# Mutating a minibinder against a MafI family immunity protein

The target was a MafI family immunity protein from Cyanophyceae.

Target sequence: MIDSKSVVDALNSALLSVCESLTESQIATIKEYIYVGEWGLALETLCSFLYEEDVNISHKSYKLIEQAGERLTIDNNTWKILESQIKV

Starting binder: SREIQKPSTMANIFEKLKERMAEYVAEVAANGDTSGEALDKIRRYRGLVESMSGFLPQAIVKARERIRARLQ

The predicted pose of the binder on its target:
Amino acid sequence: MIDSKSVVDALNSALLSVCESLTESQIATIKEYIYVGEWGLALETLCSFLYEEDVNISHKSYKLIEQAGERLTIDNNTWKILESQIKV
Amino acid sequence: SREIQKPSTMANIFEKLKERMAEYVAEVAANGDTSGEALDKIRRYRGLVESMSGFLPQAIVKARERIRARLQ
């Protein structure tokens, strides 16, 4: 069972942790997905932005993204490629 | 041989978004819902479609550059 507040909090935490690497348009788009309740697409789009821009993310940021994906119970292939982009 | 598993492509995400919007519009119509909330949500879906269509051209160019670099 998905708790909407728990999912929204996880998505917002993940977004906040990487927002300095995103454009204002990208941030606004993710927030809009969250607002309309498209939480799976929100995470897919966030991960696509980070992958497309070759953003190096912290280990903490990766765990927040993973946590959001786990709460959404979506395929881990959604975020797993970002493991190669974790800062050393 | 599939090389690297990627997150859903921007094109794939865009198609899913359009399907979700169409489903919501159909639900609103089937329920006869003329509320301001329903109309506002349809407007927000349309805004999302517009935003994603703006991101898509650059995503395609970047994907082609990555494939080309690997084939060199």

All structures and outcomes described here were predicted by computation, and none was measured.

## Step 1: R20->Y and R44->M

The R20->Y, R44->M variant's affinity was estimated to be far lower than that of the starting design. The binder's R20, on helix 1, had formed a salt bridge with target E38, and its R44, on helix 2, with target E32. The replacements only rested against target L41 and V36, respectively, and binder P7 and S8 lost their contacts too. Removing positive charge from an acidic surface was the likely cost, though neither mutation could be blamed alone.

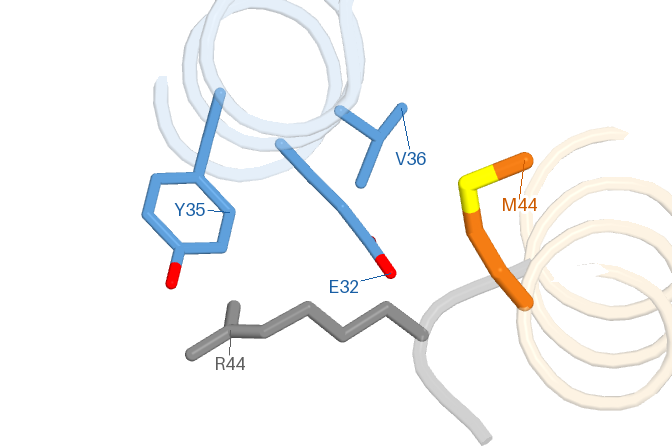
R44->M beside target E32, Y35 and V36, with the old side chain gray, the new one orange and target residues blue. Throughout, dashed lines are the polar contacts of just the one model drawn; the discussion ignores those that don't recur across predictions.

## Step 2: R66->I

In the R66->I variant, predicted binding was about as strong as in the starting design. Binder R66 had hydrogen-bonded to the backbone of target Y51 and E52 and paired with target D54. Isoleucine made no lasting contact, and the salt bridge from binder K62 to target E53 also disappeared. These polar interactions apparently added little, perhaps because water competes well for them. The mutation was not kept.

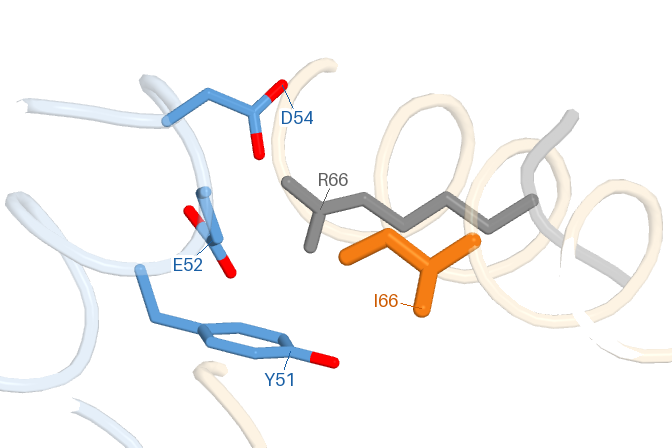
R66->I beside target Y51, E52 and D54.

## Step 3: R20->Q and F55->P

For R20->Q with F55->P, the computed verdict on binding was strongly unfavorable against the starting design. Glutamine still touched target E38 but could not form a salt bridge. Binder F55 had lain across target S25, Q26, T29 and F49, a patch that proline left uncovered. Proline also lacks a backbone amide hydrogen and may have distorted helix 2, where R44, M52 and K62 all lost contacts. Its share of the damage was not separated from glutamine's.

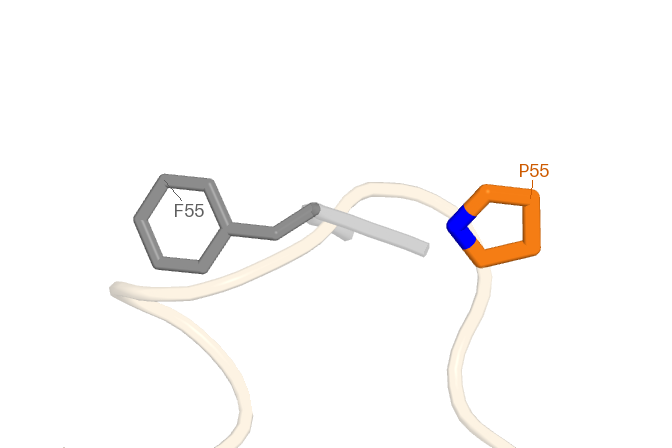
F55->P, with the old binder laid onto the new pose and no target residue near enough to draw.

## Step 4: T9->I and P57->A

Next came T9->I and P57->A, which together enhanced predicted binding over the start. Binder T9 had made no stable contact, whereas isoleucine settled against target Y51, a suitable partner for a nonpolar side chain. Nearby, binder K6 engaged target E52 and D54, while binder P7 and S8 let go. Position 57 stayed off the target, but alanine may have made helix 2 more regular. Either mutation could have supplied the gain, and both were carried forward in the best design so far.

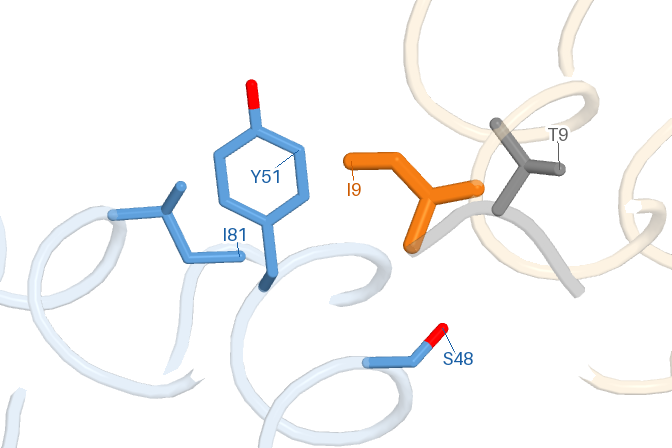
T9->I beside target S48, Y51 and I81.

## Step 5: L17->K and K62->L

After L17->K and K62->L, modelled affinity fell far below that of the best design so far. Binder L17 had nestled against target Y33 and L41, and binder K62 had paired with target E53. The variant could not be placed reliably on the target, so its contacts were unknown. Putting a charge against a hydrophobic patch was a plausible cause, although removing the lysine at 62 may have contributed.

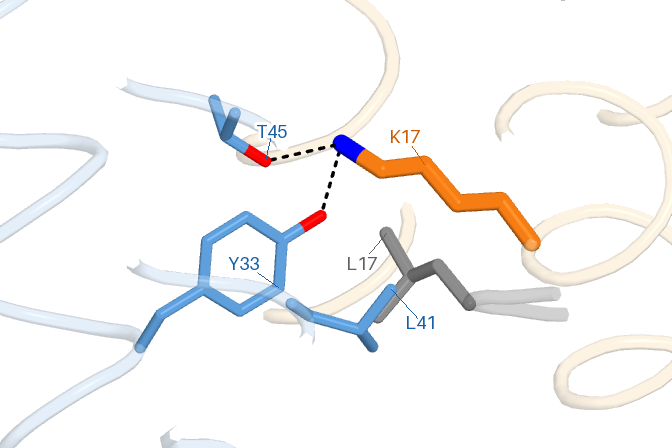
L17->K beside target Y33, L41 and T45.

## Step 6: R20->H and R66->M

With the best design so far as the baseline, R20->H plus R66->M left expected affinity about level. Histidine exchanged the salt bridge to target E38 for a hydrogen bond and also leaned on target L41. Binder R66 had only grazed target E52 and E53 in this design, so methionine's lack of contact gave up little. Position 20 thus seemed able to manage without arginine. Neither mutation was retained.

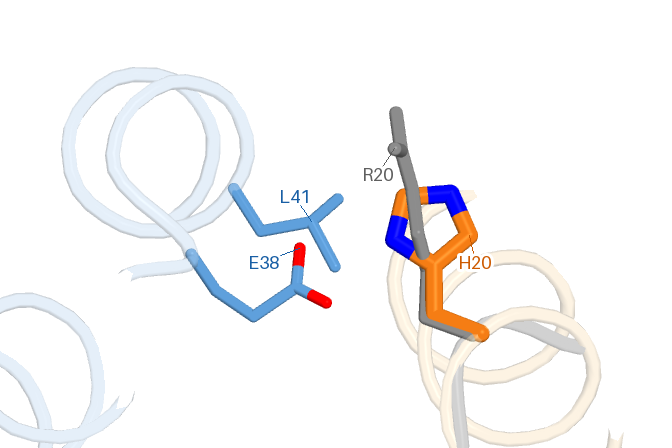
R20->H beside target E38 and L41.

## Step 7: P7->V

The P7->V variant's affinity was estimated to be higher than that of the best design so far. Neither proline nor valine held a contact here, but binder Q5 newly leaned against target Y51. The benefit was presumably indirect: removing a proline may have let the beginning of helix 1 sit better on the target. The mutation joined T9->I and P57->A in the best design so far.

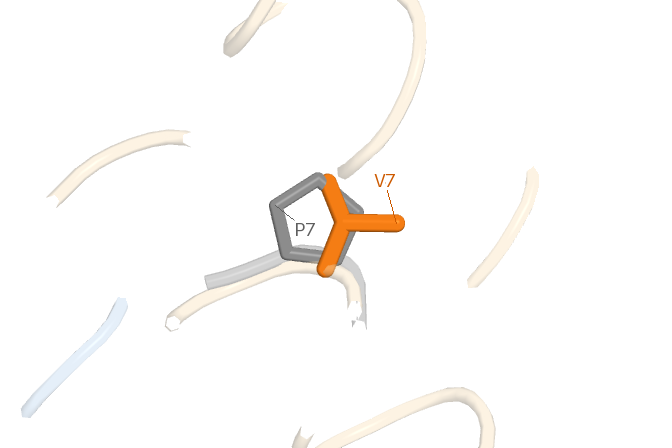
P7->V, with no target residue near enough to draw.

## Step 8: I13->V and Y45->G

With I13->V and Y45->G, modelled binding was about as strong as in the best design so far. Valine kept the contact with target E44 and added target T45. Glycine gave up the tyrosine's hydrogen bond and packing with target E38, while binder M10, K16 and R20 picked up contacts. Either the tyrosine mattered little or the gains along helix 1 offset its loss. The pair was set aside.

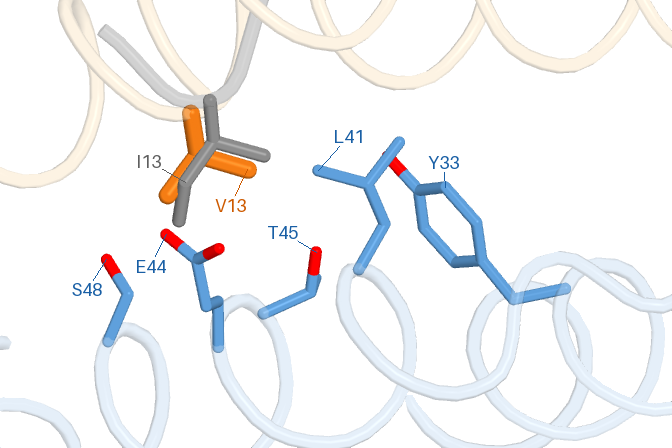
I13->V beside target Y33, L41, E44, T45 and S48.

## Step 9: I9->L

For I9->L, the predicted effect on binding was neutral relative to the best design so far. Isoleucine had touched target Y51, while leucine, the same size but branched farther from the backbone, met target S48 instead. The exchange seemed an even one, suggesting some latitude in side-chain shape here. Isoleucine stayed.

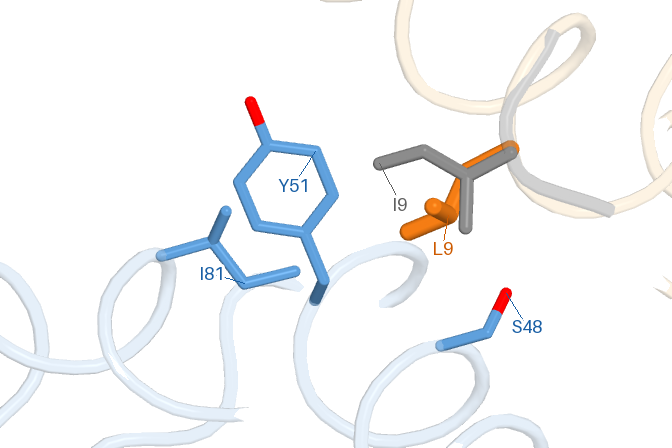
I9->L beside target S48, Y51 and I81.

## Step 10: I9->M and M52->R

This step combined I9->M and M52->R, and computed binding was greatly diminished compared with the best design so far. Methionine at 9 reached more of the target, spanning S48, Y51 and I81. Arginine at 52, however, left target Y33 and T45 for T29 and F49, and binder M10, L17 and F55 each lost packing. A long, charged side chain probably disturbed this largely nonpolar cluster, though neither mutation was tested alone.

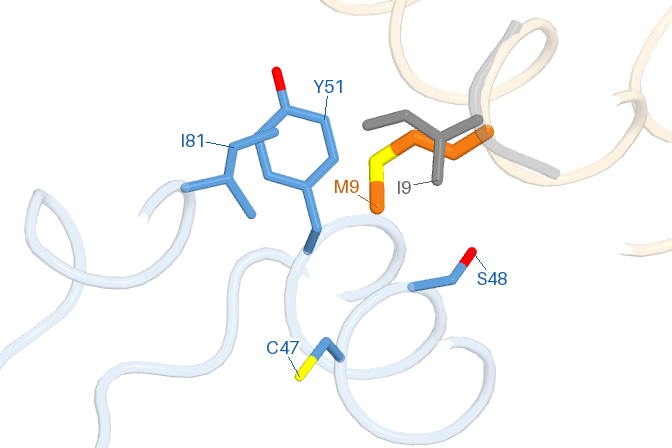
I9->M beside target C47, S48, Y51 and I81.

## Step 11: R66->H

Following R66->H, predicted affinity stayed near that of the best design so far. Here the arginine had formed salt bridges with target E52 and E53 and a hydrogen bond to the E52 backbone. Histidine held none of these. As with isoleucine and methionine, losing contact at this position seemed to cost little. The mutation was not adopted.

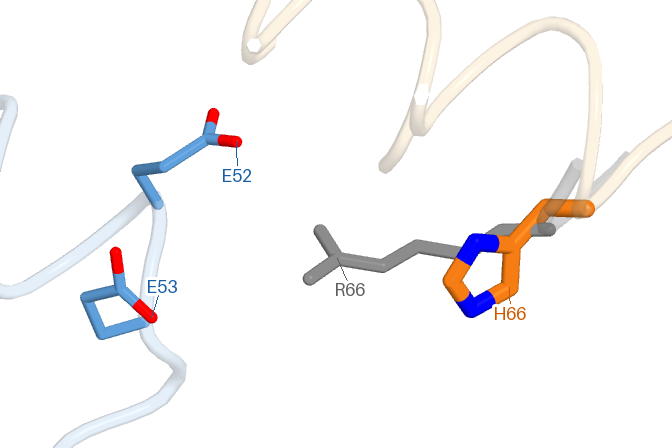
R66->H beside target E52 and E53.

## Step 12: S1->N and K62->R

Against the best design so far, S1->N with K62->R kept expected affinity roughly at baseline. The binder's first residue, in a loop, engaged the target in neither form. Arginine at 62 preserved the salt bridge to target E53 and added one to target E52, which binder M10 and A59 now also touched. Positive charge suited this acidic patch, but the extra contacts brought no evident gain, and the pair was dropped.

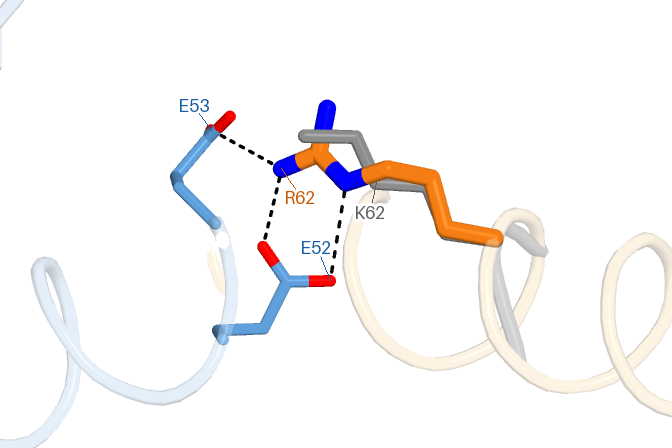
K62->R beside target E52 and E53.

## Step 13: R2->W

The R2->W variant's affinity was estimated to be close to that of the best design so far. Binder R2 had lain against target Y51, paired with target D54 and hydrogen-bonded to target Q85, whereas tryptophan merely brushed D54. A new hydrogen bond from binder K6 to the backbone of target Y51 may have compensated, or contacts so near the chain's end may have been worth little. Arginine remained.

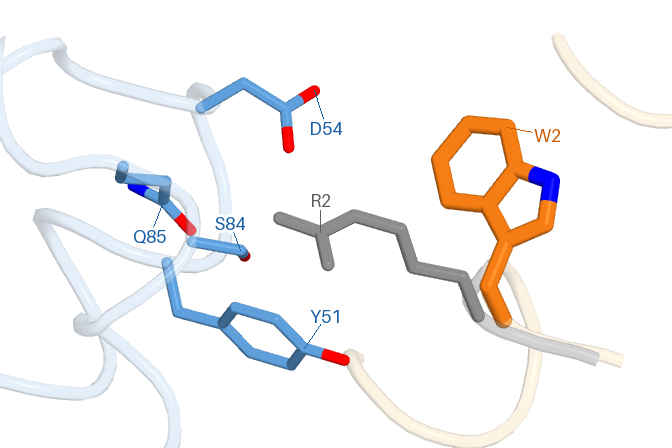
R2->W beside target Y51, D54, S84 and Q85.

## Step 14: I13->R and K62->P

In the I13->R, K62->P variant, predicted binding was far weaker than in the best design so far. Arginine formed a salt bridge with target E44 and reached target L41, while proline gave up the pairing with target E53. Binder L17 and L48 gained contacts, but binder R2 lost target Q85, and binder Q5 and K6 lost packing against target Y51. Proline may have disrupted helix 2, or the bulky arginine may have shifted helix 1; the contacts did not settle which.

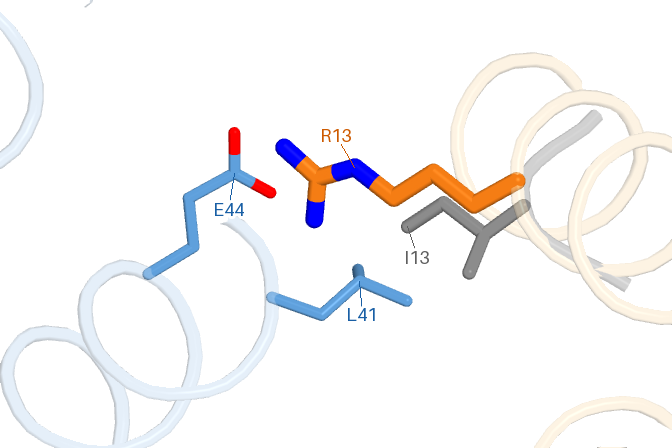
I13->R beside target L41 and E44, with the old binder laid onto the new pose.

## Step 15: Q5->L and F55->Y

For Q5->L with F55->Y, the computed binding verdict was neutral against the best design so far. Leucine stayed against target Y51 but lost glutamine's hydrogen bond to it. Tyrosine preserved the ring's packing with target Q26, T29 and F49 and added hydrogen bonds to target S25 and Q26. Those bonds may only have repaid the cost of stripping water from the hydroxyl, or balanced the loss at position 5. Neither mutation was kept.

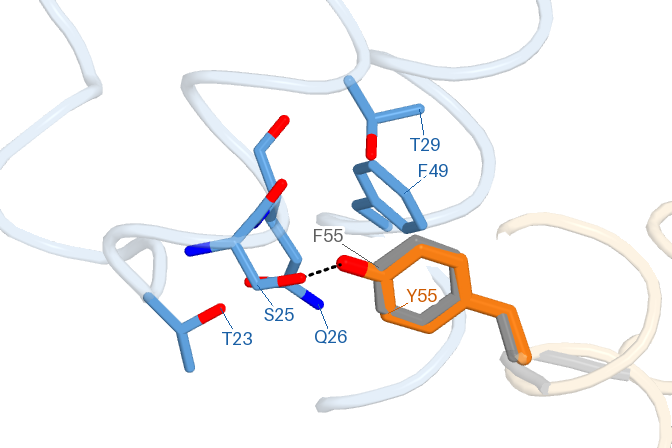
F55->Y beside target T23, S25, Q26, T29 and F49.

## Step 16: I13->N and L17->V

Here I13->N and L17->V were examined, and modelled binding was essentially unchanged from the best design so far. Asparagine traded packing against target E44 for a hydrogen bond to target S48. The shorter valine kept target Y33 but lost target L41, which binder R20 now reached. Binder I9 and M10 also met target S48, so neighbors may have made up for the lost packing. The pair was not carried forward.

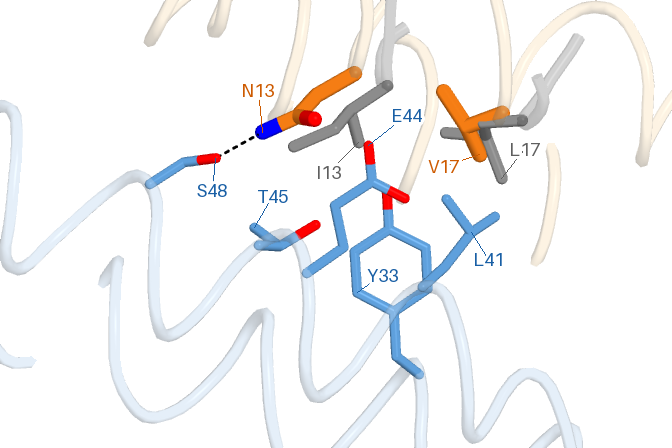
I13->N and L17->V beside target Y33, L41, E44, T45 and S48.

## The final design and what the target wants

The best design overall came from step 7 and carried P7->V, T9->I and P57->A. It was predicted to bind far better than the start, with a confidently modelled interface.

Final binder: SREIQKVSIMANIFEKLKERMAEYVAEVAANGDTSGEALDKIRRYRGLVESMSGFLAQAIVKARERIRARLQ

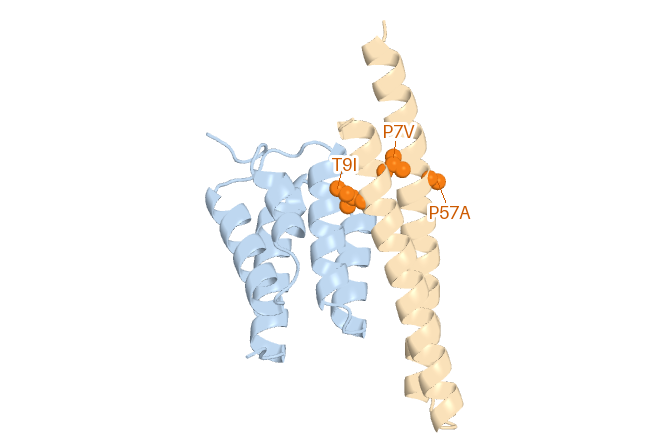
The whole final complex, with the target pale blue, the binder pale orange and side chains that differ from the start as orange spheres.

The predictions favored a binder with a nonpolar center: M10, L17, L48, M52 and F55 covering target Y33, L41, T45 and F49. Position 55 accepted either phenylalanine or tyrosine, and 17 tolerated valine. Isoleucine or leucine suited binder position 9, near target S48 and Y51, while 13 accommodated modest side chains such as isoleucine, valine or asparagine.

Around that center, the favored design met the target's acidic residues with basic ones, pairing binder K16, R20, R44 and K62 with target E44, E38, E32 and E53, respectively. Histidine served at 20 and arginine at 62, whereas the binder's R2 and R66 appeared dispensable despite their salt bridges.

The predictions argued against removing the arginines at 20 and 44 together, placing positive charge at 13, 17 or 52, and putting proline at 55 or 62, although each warning rested on paired mutations. Both improvements removed a proline from a helix, and both variants that introduced one fared far worse, suggesting that well-formed helices mattered alongside the contacts they presented.